The starting design is a 123-residue nanobody set against a largely helical patch of 2-C-methyl-D-erythritol 2,4-cyclodiphosphate synthase from Candidatus Tachikawaea gelatinosa. Its three CDR loops and part of its framework cover a surface rich in isoleucine and lysine.

Target sequence: MIRIGHGIDVHRLSKNKKLILGGVLVPFSKGCVAHSDGDVVLHSLMDALLGAASIGDIGTIFPNTNPIYKNINSRILLKIVFEKIKKIEFFVGNIDITILLERPKLRNYISKMCMNISEDLSCDIKKINIKATTTEELGFIGREEGIFCETNVLIFDKKYFKKK

Starting nanobody: QVQLQESGGGLVQAGGSLRLSCTTSGLTGDILLMSWFRQAPGEEREFVGAILWNSKFSDYADSVKGRFTISRDNAKNTFYLQMNSLKTEDTAVYYCAAIRLDFLLITAELVYWGQGTQVTVSS

Predicted complex (target, then binder):
């Protein structure tokens, strides 16, 4: 069985907050306002994976009301999601991530984000793609009020490859 | 069932070291995350650090990075918090917590907490 998953995450940007994307601290004057580390890249990826596995969404699995998740590194959460995928005997196929952010430019940080995700999901880095774009100064993205990320994933049932 | 018990708290002078223990019972191969939290009087419970069971990936609060280390002794079913270069602001009740992985149980809070151990750092 092959399954698709899709995830979206949005956070407000505010001064005096860290900007952490794909587990990478990106130098900038603003960062995400969130209960967690605000990593929209990893959050959208987790939602995509949970969706593909039909086991819910990040808010259900890691509720804001549980203090054990407060301020936890989202890479830890991602590894937890991966353990759930493995337990139901699926493996990760490919991952395609799009970040909508006016500033800063992310080119110099994308490779490290892919390396982090490859490590966290035990997934060949060649199966992971991250791209960033502006909205040409339009809307809340263009006004630097927020950041949007969406992720698409494939997961494969291990039994799918044993049928031959 | 999982039960957690902290020990090793006490009084220590600033600049000193202390090692907390979290002994677990009823643990299976299902424990995924072990975490330490602390709470000073009149304050909210604060994250200290966490370690994933099946990897050596760990993370710590900025206030304790480089001073605190989480480790495990599998033979004794015990997790440790090694606290070095202690400061008076480290004074708190310290709690260990664990997350048990349970497949298909989406809404279950499989979080276990210990009862806490007091750490007091004198100037």
């Amino acid at each position: 069985m092959i399954r698709i998953g899709h995830g979206i995450d949005v956070h407000r940007l505010s001064k005096n907050k860290k900007l952490i994307l794909g587990g990478v601290l990106v130098p900038f004057s603003k960062g995400c306002v969130a209960h967690s580390d605000g990593d929209v890249v990893l959050h959208s990826l987790m939602d995509a994976l949970l969706g593909a596995a039909s086991i819910g969404d990040i808010g259900t699995i890691f509720p804001n009301t549980n203090p054990i998740y407060k301020n936890i590194n989202s890479r830890i959460l991602l590894k937890i999601v991966f353990e759930k995928i493995k337990k139901i005997e699926f493996f990760v196929g490919n991952i395609d991530i799009t970040i909508l952010l006016e500033r800063p430019k992310l080119r110099n940080y994308i490779s490290k984000m892919c390396m982090n995700i490859s490590e966290d999901l035990s997934c060949d880095i060649k199966k992971i793609n991250i791209k960033a774009t502006t909205t040409e100064e339009l809307g809340f993205i263009g006004r630097e009020e927020g950041i949007f990320c969406e992720t698409n994933v494939l997961i494969f049932d291990k039994k799918y490859f044993k049928k031959k | 069932q999982v039960q957690l018990q902290e020990s090793g708290g006490g009084l220590v002078q600033a600049g000193g070291s202390l090692r907390l223990s979290c002994t677990t019972s009823g643990l299976t191969g299902d424990i995924l995350l072990m975490s330490w939290f602390r709470q000073a009087p009149g304050e909210e419970r604060e994250f200290v650090g966490a370690i994933l069971w099946n990897s050596k990936f760990s993370d710590y609060a900025d206030s304790v990075k480089g001073r605190f280390t989480i480790s495990r002794d599998n033979a004794k079913n015990t997790f440790y918090l090694q606290m070095n270069s202690l400061k008076t602001e480290d004074t708190a009740v310290y709690y260990c917590a664990a997350i048990r992985l349970d497949f298909l149980l989406i809404t279950a809070e499989l979080v276990y907490w210990g009862q806490g151990t007091q750490v007091t750092v004198s100037s």

Numbering runs sequentially along each chain, not by an antibody scheme. CDR1 and CDR2 gather around target I76, while CDR3 and framework residues F37 and W113 surround target I68. Every structure and binding outcome here is computed rather than measured. Each mutant is built on and compared with the reference, the best design so far.

## Mutant 1: A50M/F57D

In CDR2, A50 grazes target I76, and F57 lies against target R75, I76 and K79. What does A50M/F57D do?

Prediction: It scores far below the reference. M50 reaches target I72 and I76, and D57 forms a salt bridge with target K79 but loses R75 and I76. Removing the ring, crowding position 50, or both could be responsible.

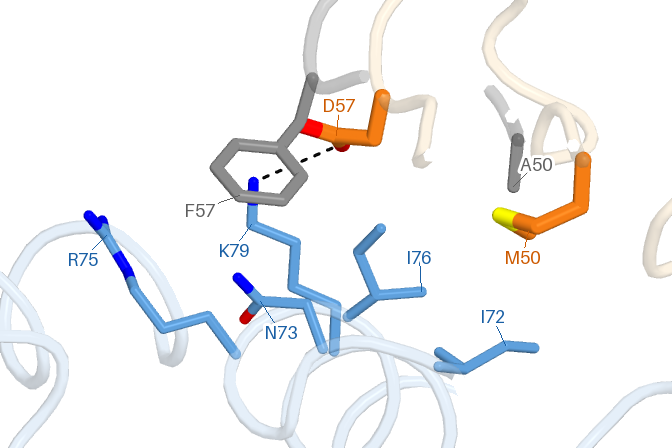
F57D and A50M near target I72, R75, I76 and K79, with old side chains gray, new ones orange and target residues blue. Throughout, dashed lines are the polar contacts of just the one model drawn; the discussion ignores those that don't recur across predictions.

## Mutant 2: V111F

V111 in CDR3 rests against target I68. How does V111F compare?

Prediction: The two score about level, so the reference stays. The ring adds target Y69 while binder W113 loses target P67, perhaps an even trade.

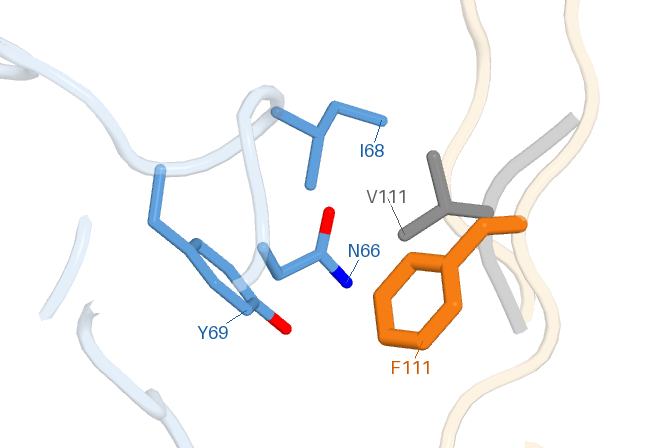
V111F beside target N66, I68 and Y69.

## Mutant 3: L32F/L33F

In CDR1, L32 touches target I80 and E83, and L33 touches target I76. What if both become aromatic, as L32F/L33F?

Prediction: The pair scores below the reference. F32 keeps the same partners and F33 adds target I68, Y69, I72 and I80, but binder F37 and W113 lose target P67. The extra bulk may unseat the framework.

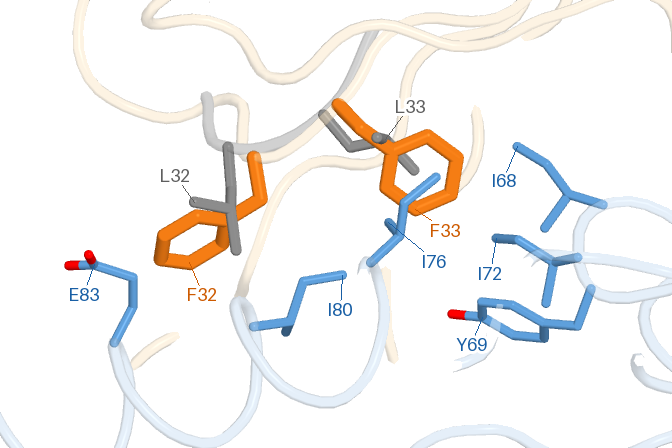
L32F and L33F with target I68, Y69, I72, I76, I80 and E83.

## Mutant 4: N54Y/I99L

Binder N54 has no lasting target contact, while I99 in CDR3 meets target I68 and Y69. Where does N54Y/I99L land?

Prediction: About even with the reference, which is kept. Y54 finds no steady partner, and L99 retains only target Y69, an apparently tolerable loss.

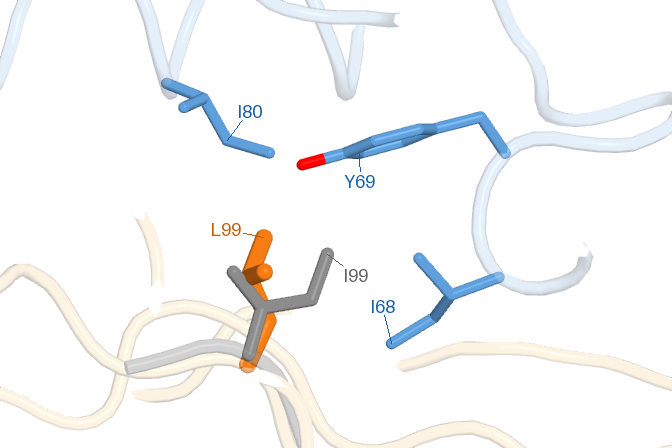
I99L near target I68, Y69 and I80.

## Mutant 5: L52I

L52 in CDR2 sits against target I76 and K79. What happens with its isomer, in L52I?

Prediction: This mutant scores below the reference. Its partners are unchanged, so the contacts do not explain the drop.

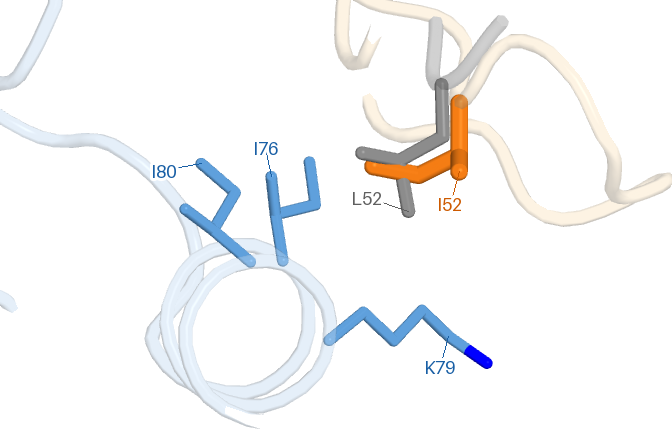
L52I beside target I76, K79 and I80.

## Mutant 6: L52F/I99V

L52F/I99V enlarges the side chain at target I76 and K79 and shortens the one at target I68 and Y69. How does it fare?

Prediction: Its score falls far below the reference. F52 trades target I76 for E83, and V99 loses target Y69. Both give up hydrophobic contact, so either could contribute.

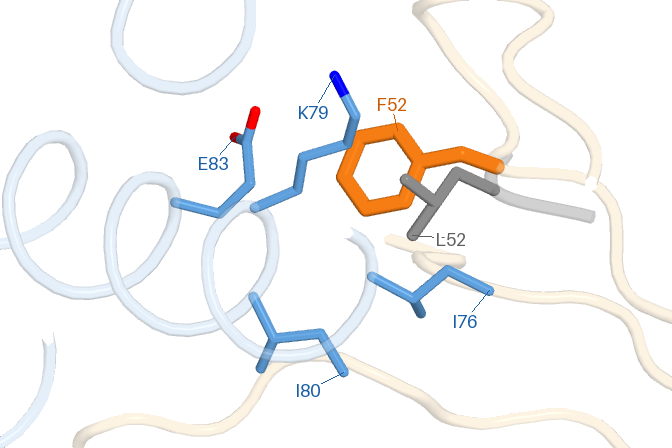
L52F among target I76, K79, I80 and E83.

## Mutant 7: A50F

Binder A50 only brushes target I76. What does a large ring do here, in A50F?

Prediction: It scores far below the reference. The nanobody can no longer be placed reliably, so there are no new contacts to interpret. There may be too little room, which would also fit the A50M/F57D result.

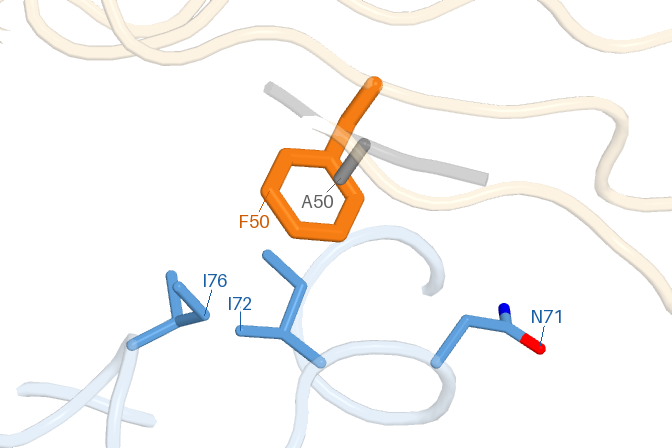
A50F near target N71, I72 and I76.

## Mutant 8: F57I

Binder F57 spans target R75, I76 and K79. What follows from F57I, hydrophobic but without a ring?

Prediction: A score far below the reference. I57 holds only target K79, and binder L33 also loses target I76. The broad ring probably covers the isoleucine and the long carbon stems of its charged neighbours in a way a smaller side chain cannot.

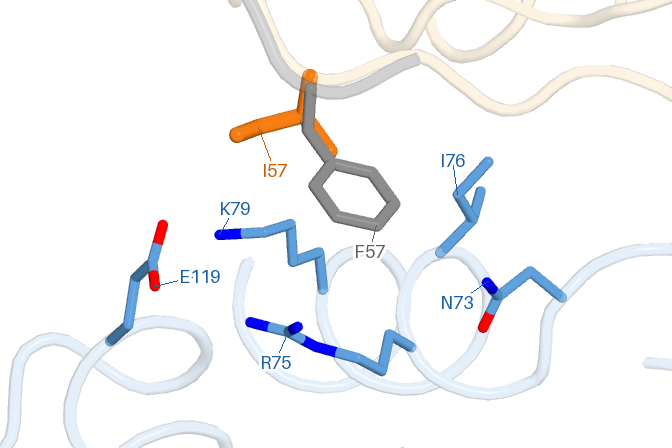
F57I with target N73, R75, I76, K79 and E119.

## Mutant 9: L101T/D102Y

In CDR3, L101 lies along target E83, K84 and K87, and D102 skims target K84. What is the effect of L101T/D102Y?

Prediction: Together they score below the reference. Both new residues merely graze target K84. Losing the leucine's reach is a plausible cause, though the tyrosine's part cannot be separated.

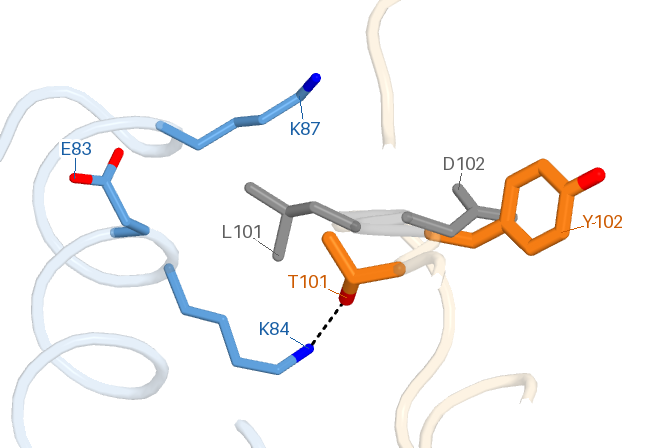
L101T and D102Y beside target E83, K84 and K87.

## Mutant 10: T107N/E109L

Neither T107 nor E109 in CDR3 touches the target consistently. What comes of T107N/E109L?

Prediction: The mutant scores above the reference and replaces it, so both substitutions carry forward. N107 meets target I55, and L109 settles against target I61, F62 and I80. Leucine probably suits this oily cluster better than a charged glutamate, although neither substitution is tested alone.

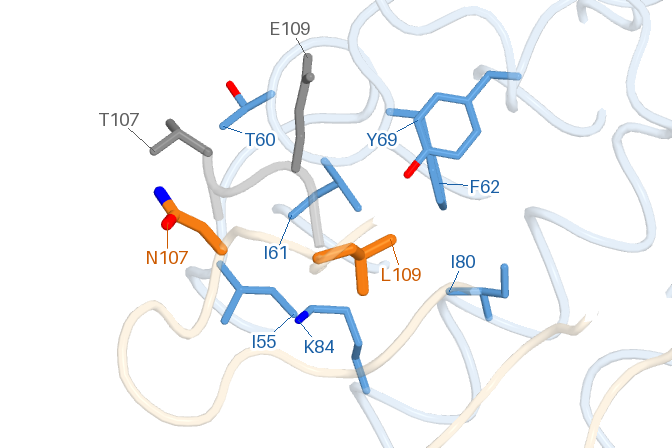
T107N and E109L near target I55, I61, F62 and I80, with the old binder laid onto the new pose.

## Mutant 11: N107R

Binder N107 now leans on target I55. How does the longer, charged side chain of N107R do?

Prediction: It scores on a par with the reference, and N107 stays. Arginine also touches target I55, suggesting that this contact is not specific to asparagine.

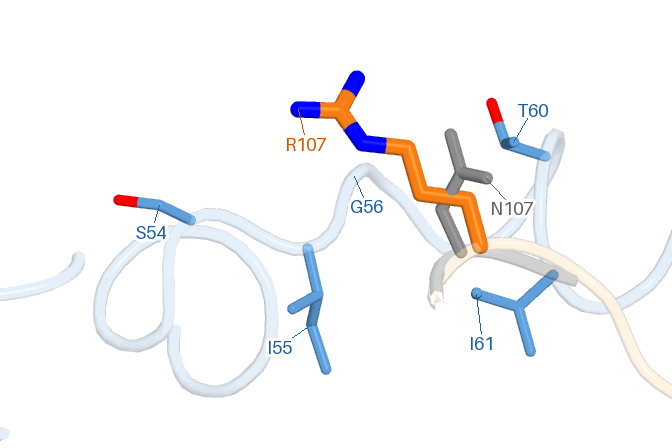
N107R near target I55, T60 and I61.

## Mutant 12: N54F

In this reference, binder N54 lightly touches target E83. What does N54F bring?

Prediction: The score is essentially unchanged, and N54 remains. The ring likewise just brushes target E83, probably too lightly to matter, while binder F103 loses target K87.

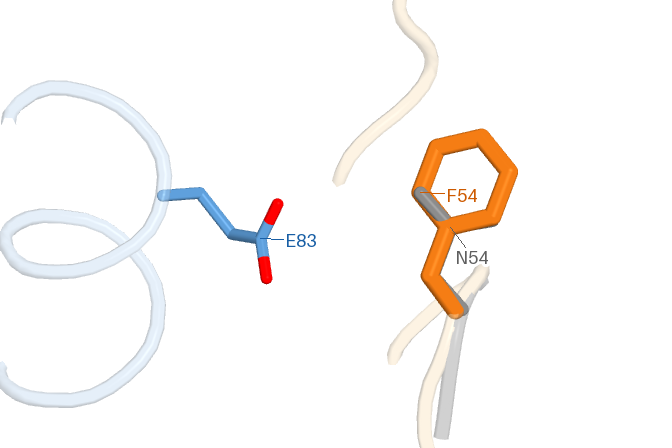
N54F beside target E83.

## Mutant 13: F57L/V111A

Binder F57 covers target R75, I76 and K79, and binder V111 touches target I68. What if both shrink, as F57L/V111A?

Prediction: The result scores below the reference. A111 still meets target I68, but L57 loses target R75. Every replacement of F57 loses that contact, making it a likely factor, though the alanine may share the cost.

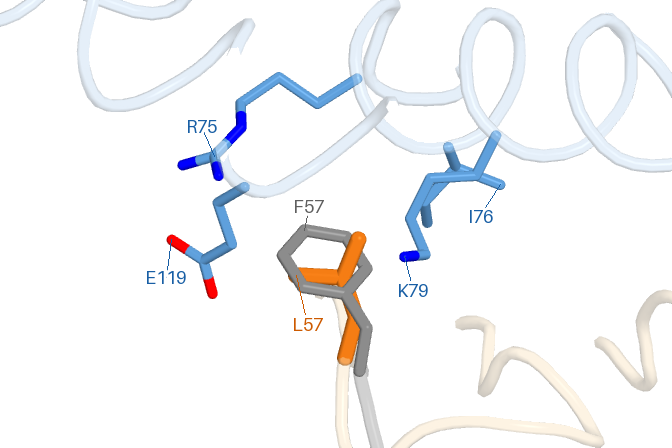
F57L with target R75, I76, K79 and E119.

## Mutant 14: D30E/D59N

D30 in CDR1 forms a salt bridge with target K87, and D59 in CDR2 hydrogen-bonds to target N73. How does D30E/D59N compare?

Prediction: It comes in below the reference. E30 keeps the salt bridge, while N59 touches target N73 and I76 without the hydrogen bond. Aspartate may be the better acceptor here, but the paired change leaves that open.

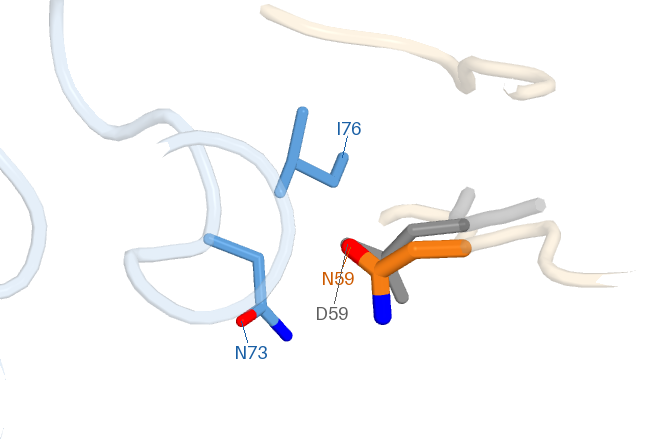
D59N near target N73 and I76.

## Mutant 15: V111T

Binder V111 contacts target I68. What happens when V111T swaps a methyl group for a hydroxyl?

Prediction: This substitution scores above the reference and is carried forward. T111 keeps target I68 and hydrogen-bonds to target N66. That bond probably explains the gain, since valine, phenylalanine and alanine side chains cannot make it.

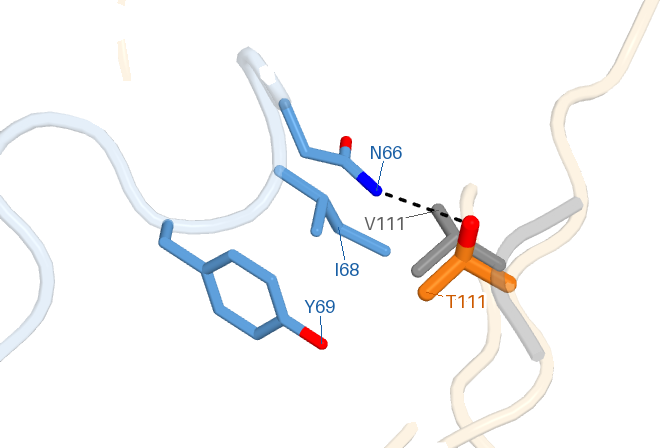
V111T beside target N66, I68 and Y69.

## Mutant 16: N54F with T111

In the updated reference, binder N54 has no persistent target partner. What does N54F do in this setting?

Prediction: It scores level with the reference and is not kept. F54 now lies against target K79 and E83, so added contact need not improve predicted binding.

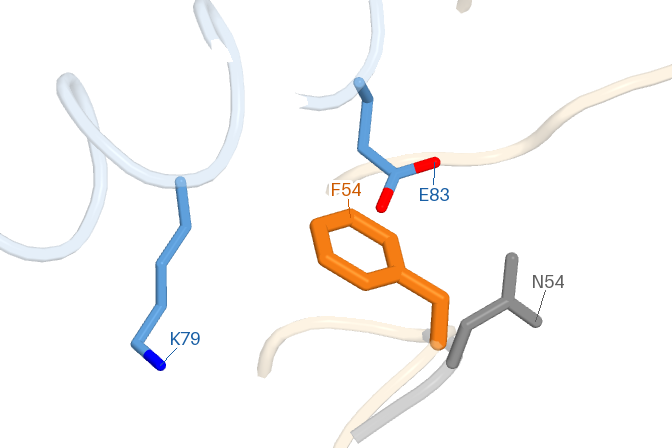
N54F near target K79 and E83.

## What the target wants

The best design is T107N/E109L/V111T. It scores above the start, with moderate confidence in its predicted interface.

Final nanobody: QVQLQESGGGLVQAGGSLRLSCTTSGLTGDILLMSWFRQAPGEEREFVGAILWNSKFSDYADSVKGRFTISRDNAKNTFYLQMNSLKTEDTAVYYCAAIRLDFLLINALLTYWGQGTQVTVSS

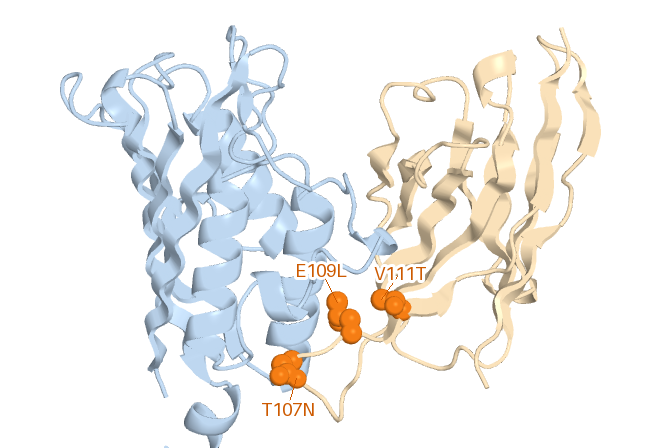
The final complex, with the target pale blue, the binder pale orange and the T107N/E109L/V111T side chains as orange spheres.

The predictions favor a closely fitted hydrophobic interface. Binder F57, L52 and L33 cover the target helix around I76 and K79, while binder F37, I99 and W113 surround target I68. In CDR3, they favor leucine at 109 against target I61, F62 and I80, alongside asparagine or arginine at 107, and keeping L101 near target K87.

Polar side chains are favored where they have a partner: binder T111 with target N66, D59 with target N73, and the acidic D30, E44 and D62 with target lysines. Aromatic rings at binder position 54 make little difference.

The predictions argue against bulk at binder position 50, paired rings at 32 and 33, reshaping L52 and removing the ring at 57. They favor leaving that core intact and using CDR3 to reach nearby hydrophobic surface and a hydrogen-bond partner.